# Antibody variants against an acyl carrier protein: a residue-by-residue workshop

The target is an acyl carrier protein from Tissierellales, possibly one domain of a longer chain.

Target sequence: MDKKEIVQSLKKIFSKYFNIDEEFKEENFDKALTGFFSFDYSDLVYLYILIEEIFNITIDGRQLREYRFNTVNGIVKVVMESMPI

Starting antibody, heavy chain (HC) and light chain (LC) variable domains, each numbered sequentially: VH: DVQLQESGPSLVKPSQTLSLTCSVTGDSIFPGAWSWIRKFPGNRLEYMGYVGYSGSTSYNPSLKSRISITRDTSKNQYYLDLNSVTTEDTATYYCANRSKTYWGQGTLVTVSA VL: DIVLTQSPATLSVTPGNSVSLSCRASQSVDFLLHWYQQKSHESPRLLIKAVSYLMSGIPSRFSGSGSGTDFTLSINSVETEDFGMYFCQQNYSKYPTFGGGTKLEIK

In silico complex, binder last:
Amino acid sequence: MDKKEIVQSLKKIFSKYFNIDEEFKEENFDKALTGFFSFDYSDLVYLYILIEEIFNITIDGRQLREYRFNTVNGIVKVVMESMPI
Amino acid sequence: DVQLQESGPSLVKPSQTLSLTCSVTGDSIFPGAWSWIRKFPGNRLEYMGYVGYSGSTSYNPSLKSRISITRDTSKNQYYLDLNSVTTEDTATYYCANRSKTYWGQGTLVTVSA
Amino acid sequence: DIVLTQSPATLSVTPGNSVSLSCRASQSVDFLLHWYQQKSHESPRLLIKAVSYLMSGIPSRFSGSGSGTDFTLSINSVETEDFGMYFCQQNYSKYPTFGGGTKLEIK
């Protein structure tokens, strides 16, 4: 799965589960989910659950800390690291 | 919908290699990662490792020199090889997807002379 | 390595009563703590993910709580189908570990 496919899947997740549509664009992908996107902690936990299930991956504590999971681009990096080269 | 099935010998002699196959139906090996977990007598569970979408692996350090997890994408099969087994490797062996929402039925492997 | 200690090892309960099962981690695992059920002659089944997220198809009498190092699985009004083993599991560290399990049995 390439970056474009990951981003399209994330767009659907943000729209369906968080009611975020217009704000989901590349210029905002390095902005904090807990800031610009107004996520609270429970939203982050729920997003974590959705990503593990939809992409069939496991996200460990190192990945959450190292890849800035609190940004769309950080999530893309986590998913790509858990997917094949 | 995904189903997993372990297969292989139920009895292995000490010092030999334990070899098991996990057959997956309903999904392909791509995308995703597939894990091996074992349950010892006395109900202790141990994560053994996984093989990822690209064929990359991650192993429990306690098994690092003895374990190999491989895959065959054309057969939707995952393989566990555990070298130099002892009676302490007697356990029920499970395969599971990485998120652990699907598990195989488990296969008991006894290591005995 | 992160050790998960479950207590009690065995919990005897009369159906209809409520119980709580404890899982204590040797260091913080954040929200990366999960619960599995394993009935006799069955494979483990993921019950609760990320402390408190109930998986699809799991009865609402199951709930999870806790944070950091101290976690609880609660079963409100235990039913006969609930007897079996319960395991917690963490994936905060690079290599997941499981608790030793709690056996829930009929009193």

Every structure and every binding outcome below is computed; nothing here has been measured.

## The light-chain loops

What happens when LC p.Asn91Met, in CDR3, is made in the starting design, which serves as the first reference?

Prediction: computed binding stays about level, so the reference keeps Asn91. Neither version gives a pose that can be trusted, so there are no contacts to compare. The edit trades a polar amide for a longer, mostly nonpolar side chain, and the contacts cannot say why this makes so little difference.

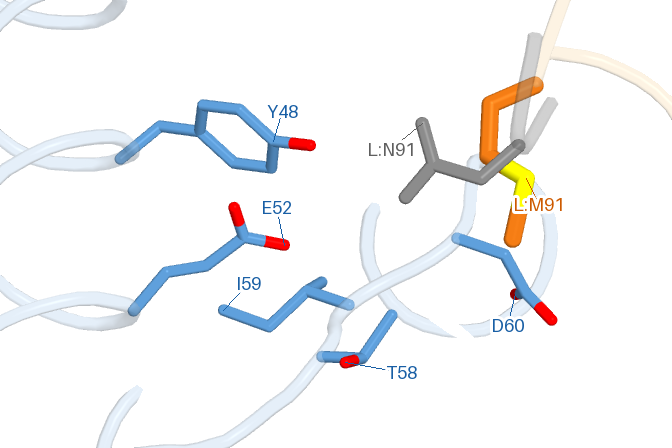
LC p.Asn91Met, with the old side chain in gray, the new one in orange and target residues Tyr48, Glu52, Thr58, Ile59 and Asp60 in blue. Each close-up shows one of several predicted models, with close polar atoms joined by dashes; the text follows the consensus of the predictions, so the two can differ.

What if three loops change at once: HC p.Tyr53Ile in CDR2, with LC p.Asp30Asn and LC p.Phe31Thr in CDR1?

Prediction: computed binding goes down, and the reference is unchanged. The pose is again unreliable before and after. Two aromatic rings and one negative charge disappear together, so the loss cannot be assigned to any one of them.

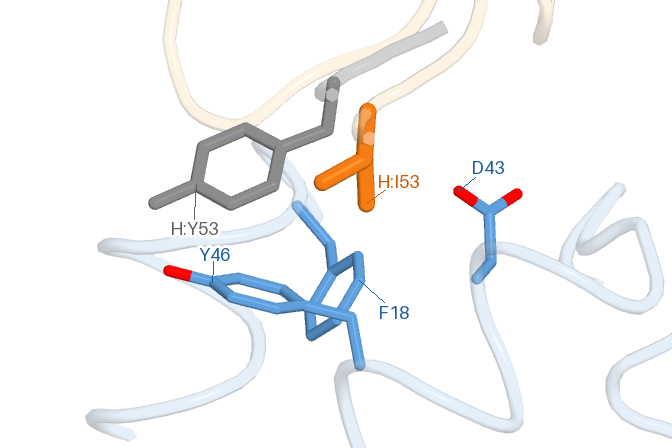
HC p.Tyr53Ile, with the old binder laid onto the new pose, near target residues Phe18, Asp43 and Tyr46.

Does LC position 31 tolerate a different greasy side chain, as in LC p.Phe31Leu alone?

Prediction: no, computed binding goes down here too, and Phe31 stays in the reference. Because this edit stands alone, the drop belongs to it. Leucine is still hydrophobic but lacks the aromatic ring, so the ring itself probably matters. That is an inference from chemistry, since no dependable pose shows the contacts.

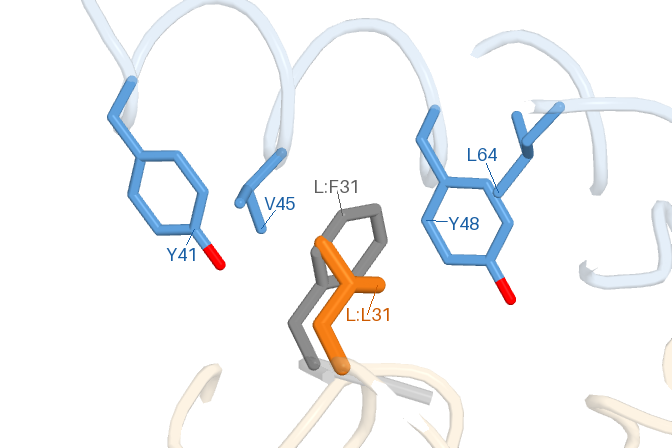
LC p.Phe31Leu, near target residues Tyr41, Val45, Tyr48 and Leu64.

Back in CDR3, what does the much smaller LC p.Asn91Ser do?

Prediction: computed binding goes up, and Ser91 enters the reference. A confident pose now appears, in which LC Ser91 lies at the edge of target Tyr48, Ile59, Asp60 and Gly61, making only light contact. A short polar side chain probably suits this mixed surface, where a bulkier one would need more room.

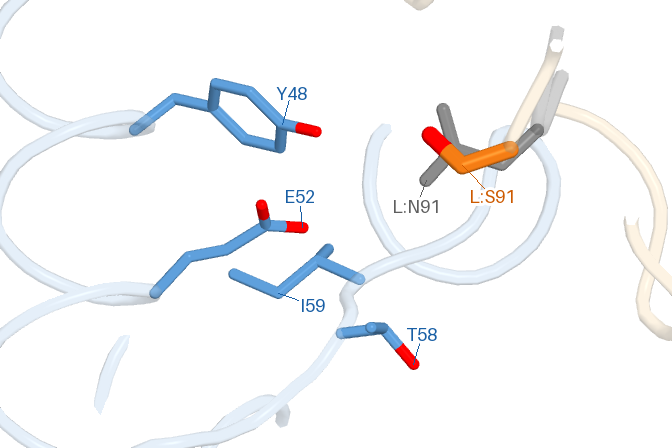
LC p.Asn91Ser, near target residues Tyr48, Glu52, Thr58 and Ile59.

How does the new reference respond to HC p.Ser56Thr in CDR2 together with LC p.Ser91Leu in CDR3?

Prediction: computed binding drops sharply, and both serines stay. In the reference, HC Ser56 lightly touches target Pro84, and LC Ser91 has the contacts just described. In the variant the confident pose is gone. Leucine is larger than serine and cannot hydrogen-bond through its side chain, which may be part of the problem, but the threonine came with it and the two effects cannot be separated.

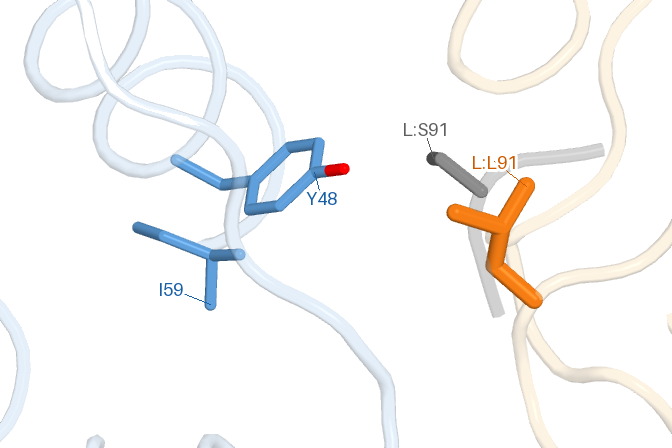
LC p.Ser91Leu, near target residues Tyr48 and Ile59.

## Heavy-chain CDR1 and its neighbors

What follows from HC p.Ala33Gly in CDR1, paired with LC p.Asp30Phe in CDR1 of the other chain?

Prediction: computed binding goes up, and both edits are carried forward. HC Ala33 only grazes target Asn56 in the reference, whereas the backbone of HC Gly33 hydrogen-bonds to it. HC Phe30 and HC Asn97 now pack against target Asn56 as well, and HC Asn97 adds a hydrogen bond, while HC Arg98 gives up its packing on target Thr58. LC Asp30 had a slight contact with target Tyr41; LC Phe30 has no lasting one. Glycine has no side chain, which may allow the closer approach, though the pair was tested only together.

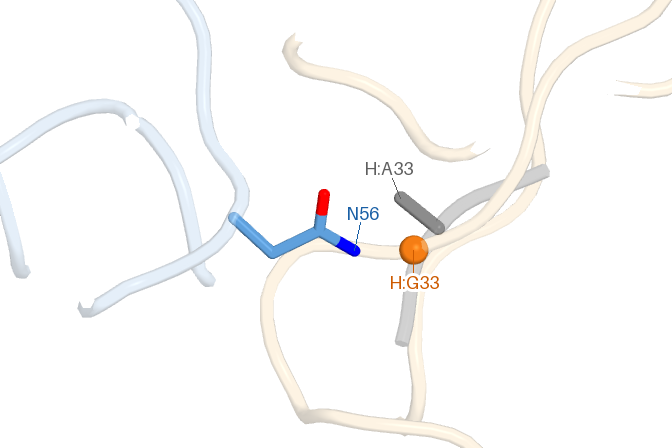
HC p.Ala33Gly, near target residue Asn56.

Can the heavy chain take HC p.Ile29Leu and HC p.Phe30Ser in CDR1 along with HC p.Ser99Ala in CDR3?

Prediction: it can, and computed binding goes up; all three edits join the reference. Yet the contacts hardly change. HC position 29 has no lasting contact either way, HC Ser30 still packs on target Asn56 as Phe30 did, and the backbone of HC Ala99 keeps the hydrogen bond to target Asn56 that Ser99 made. The contacts do not explain the gain, nor which edit brings it.

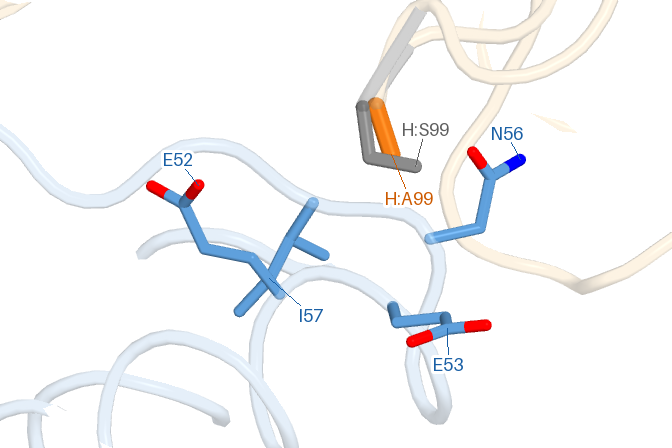
HC p.Ser99Ala, near target residues Glu52, Glu53, Asn56 and Ile57.

What if HC p.Gly33Ala restores the methyl group in CDR1 while HC p.Ser56Arg places a long, charged side chain in CDR2?

Prediction: computed binding falls steeply, and the reference keeps Gly33 and Ser56. HC Ala33 packs on target Pro84 instead of hydrogen-bonding to target Asn56 through its backbone. HC Arg98 and HC Ala99 lose their backbone hydrogen bonds to that same asparagine. HC Arg56 swaps a light touch on target Pro84 for one on target Ile85, where HC Ser54 now packs too. The added bulk probably shifts the heavy chain, but either edit could be responsible.

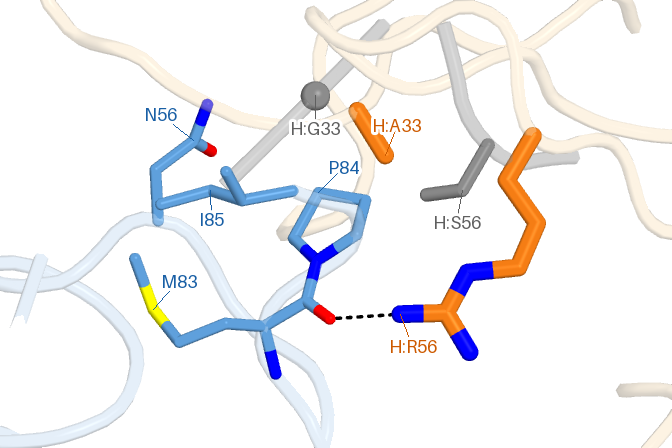
HC p.Gly33Ala and HC p.Ser56Arg, near target residues Asn56, Met83, Pro84 and Ile85.

## Heavy-chain CDR3 and light-chain CDR2

How does the reference take HC p.Tyr50Phe in CDR2, HC p.Lys100Asp in CDR3 and LC p.Tyr53Ser in CDR2?

Prediction: badly, with computed binding going down by a wide margin, so none of the three is kept. LC Tyr53 packs on target Tyr46 and Ile49; LC Ser53 only brushes Ile49, plausibly because it is too small to cover both. HC Tyr50 and HC Lys100 lose slight contacts with target Ser82 and Thr58. Farther away, HC Arg98 loses a hydrogen bond to target Thr58, LC Lys49 its packing on target Glu52, and LC Ser91 a hydrogen bond to target Tyr48. The shares of the three edits remain unknown.

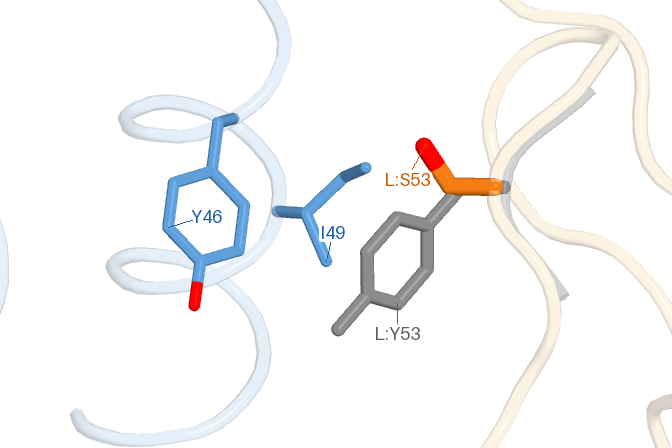
LC p.Tyr53Ser, near target residues Tyr46 and Ile49.

And if HC p.Asn97Leu in CDR3 is combined with LC p.Tyr53Asn in CDR2?

Prediction: computed binding again goes far down, and the reference stands. HC Leu97 still packs on target Asn56 but loses the hydrogen bond, as expected of a side chain with no polar group. LC Asn53 keeps target Ile49 and loses Tyr46. HC Arg98 also lets go of target Ile57 and Thr58. New packing by HC Ser54 on target Ile85 and by LC Phe30 on target Arg65 does not make up for this in the prediction.

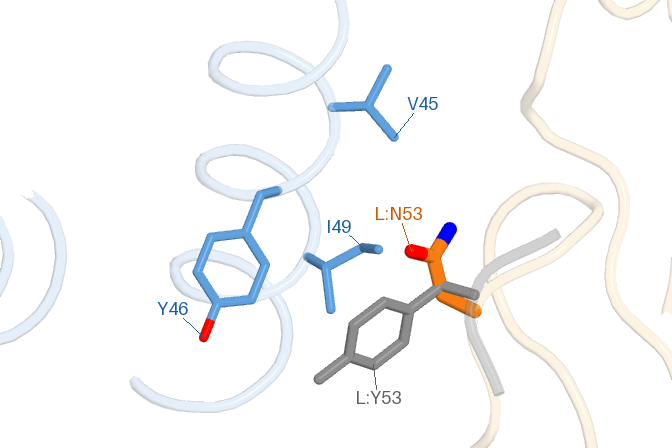
LC p.Tyr53Asn, near target residues Val45, Tyr46 and Ile49.

## Heavy-chain CDR1 and light-chain CDR3

What do HC p.Trp34Leu, in CDR1, and LC p.Ser93Asp, in CDR3, do together?

Prediction: computed binding goes up, and both edits enter the reference. HC position 34 has no lasting target contact before or after, and LC position 93 only skims target Asp60 in both cases. The gains lie next door in HC CDR1: the backbones of Leu29 and Gly32 hydrogen-bond to target Asn56, and Pro31 packs on target Phe55. Replacing the large tryptophan may let this loop settle differently, but the contacts do not prove it, and the aspartate's part is unclear.

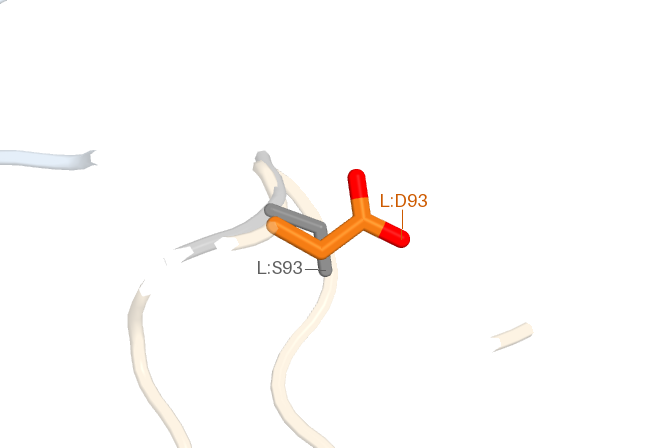
LC p.Ser93Asp, with no target residue close enough to be drawn.

What becomes of the reference with HC p.Leu29Phe in CDR1, HC p.Arg98Met in CDR3 and LC p.Tyr92Phe in CDR3?

Prediction: computed binding drops heavily, and all three original residues remain. HC Arg98 packs on target Asn56 and Ile57, and its side chain hydrogen-bonds to target Thr58 and the backbone of Ser82; HC Met98 keeps no lasting contact. Methionine has neither the charge nor the hydrogen-bonding groups of arginine, a likely contributor. HC Phe29 loses the backbone bond to target Asn56. LC Phe92 keeps its place on target Gly61 but exchanges a hydrogen bond to target Arg65 for packing. HC Lys100 gains contacts with target Glu53 and Asn56, without rescuing the prediction.

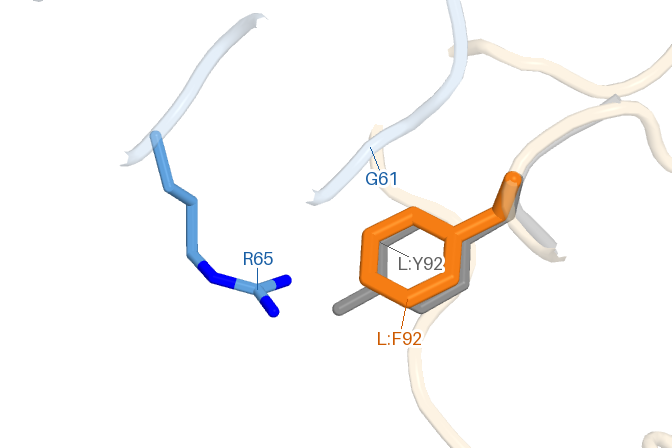
LC p.Tyr92Phe, near target residues Gly61 and Arg65.

## The heavy-chain center and the light-chain rim

Would a polar side chain work at the glycine in HC CDR1, as in HC p.Gly33Asn alone?

Prediction: it would not; computed binding goes down sharply and Gly33 stays. With a single edit, the cause is isolated. HC Asn33 keeps its backbone hydrogen bond to target Asn56, but neighboring HC Leu29 and Gly32 lose theirs, and HC Pro31 leaves target Phe55. LC Phe31 gains packing on target Tyr41. The likely trouble is the side chain's size, which disturbs the loop around it.

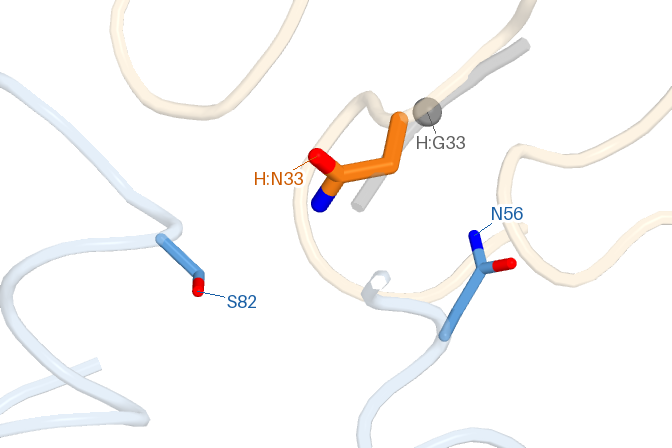
HC p.Gly33Asn, near target residues Asn56 and Ser82.

What if HC p.Asn97Tyr, in CDR3, is joined by LC p.Leu32Val, in CDR1?

Prediction: computed binding falls a long way, and the reference is retained. HC Asn97 packs on and hydrogen-bonds to target Asn56, while LC Leu32 packs on target Tyr48 and Leu64. The variant has no reliable pose, so the fate of these contacts is unknown. Tyrosine is much bulkier than asparagine, and valine is shorter than leucine; either misfit could contribute.

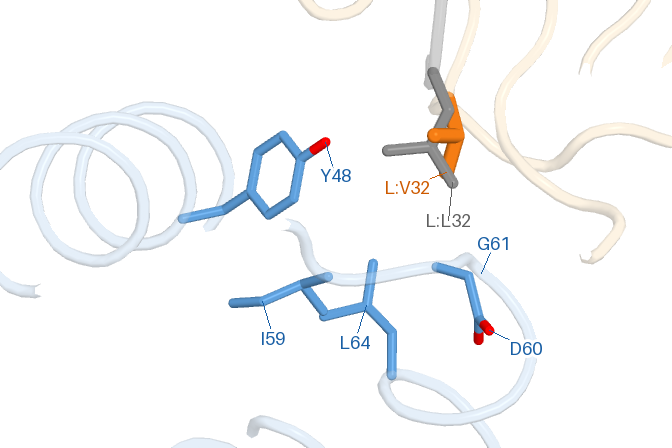
LC p.Leu32Val, near target residues Tyr48, Ile59, Asp60, Gly61 and Leu64.

How do HC p.Ser56Met in CDR2 and LC p.Tyr92His and LC p.Lys94Tyr in CDR3 fare as a set?

Prediction: computed binding goes down, and the reference stays as it was. The edited positions keep their contacts: HC Met56 on target Pro84, LC His92 with target Gly61 and Arg65, and LC Tyr94 lightly on target Asp60. Changes appear elsewhere. HC Gly32 moves its backbone hydrogen bond from target Asn56 to Phe55, HC Arg98 loses target Thr58, and HC Ala99 no longer packs on target Asn56. The contacts do not reveal which edit is behind this.

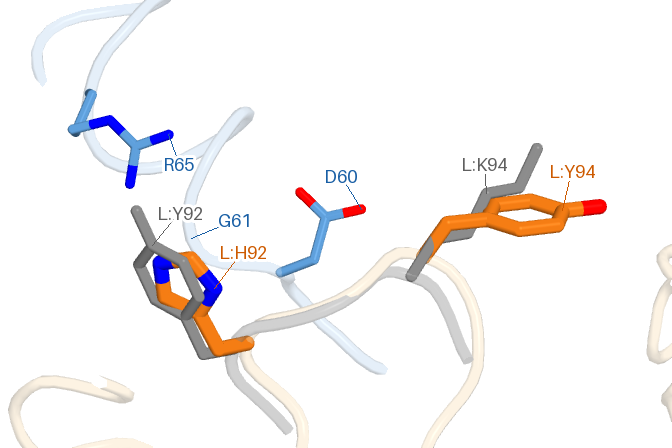
LC p.Tyr92His and LC p.Lys94Tyr, near target residues Asp60, Gly61 and Arg65.

## The best design

The overall best is the reference that gained HC p.Trp34Leu and LC p.Ser93Asp. It also carries HC p.Ile29Leu, p.Phe30Ser, p.Ala33Gly and p.Ser99Ala, and LC p.Asp30Phe and p.Asn91Ser. Its computed binding is far above that of the starting design, and its modelled interface is confident.

Final sequence, HC and LC: VH: DVQLQESGPSLVKPSQTLSLTCSVTGDSLSPGGLSWIRKFPGNRLEYMGYVGYSGSTSYNPSLKSRISITRDTSKNQYYLDLNSVTTEDTATYYCANRAKTYWGQGTLVTVSA VL: DIVLTQSPATLSVTPGNSVSLSCRASQSVFFLLHWYQQKSHESPRLLIKAVSYLMSGIPSRFSGSGSGTDFTLSINSVETEDFGMYFCQQSYDKYPTFGGGTKLEIK

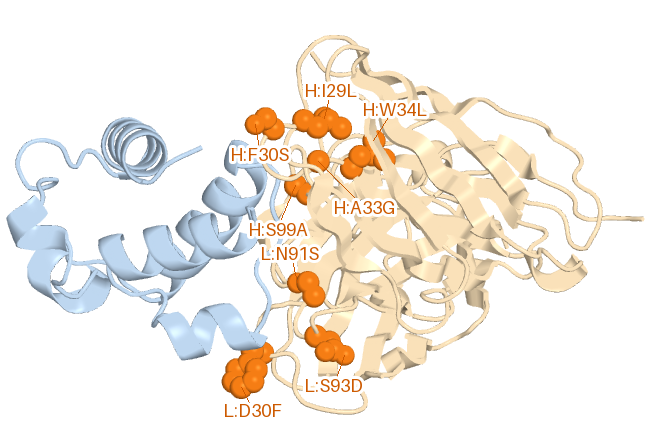
The whole final complex, with the target in pale blue, the binder in pale orange and the side chains that differ from the start as orange spheres.

## What this target wants from a binder

The predictions favor a heavy chain that closes tightly around target Asn56. Glycine at HC 33 is the clearest requirement: asparagine alone is costly, and alanine does poorly in company with another edit. Asparagine at HC 97 and arginine at HC 98 supply polar contacts that their tested replacements lack or lose, although those replacements never came alone. At HC 56, beside target Pro84, serine is favored over threonine, arginine and methionine, with the same reservation.

On the light chain, the predictions favor hydrophobic and aromatic side chains against the target's helices. Phe31 packs on target Val45, Tyr48 and Leu64, and even leucine is a poorer substitute. Leu32 shares part of that surface, and Tyr53 covers target Tyr46 and Ile49; smaller residues at both appear only in losing combinations. LC Lys49 forms a salt bridge with target Glu52, a sensible charge match that no edit tested. At LC 91, small, polar serine is favored, and it hydrogen-bonds to target Tyr48 in the final model. Tyrosine at LC 92 reaches target Gly61 and Arg65, but the case against its replacements is uncertain.

What to avoid, by these predictions, is added bulk at HC 33, loss of the aromatic ring at LC 31 and, more tentatively, nonpolar replacements at HC 97 and HC 98.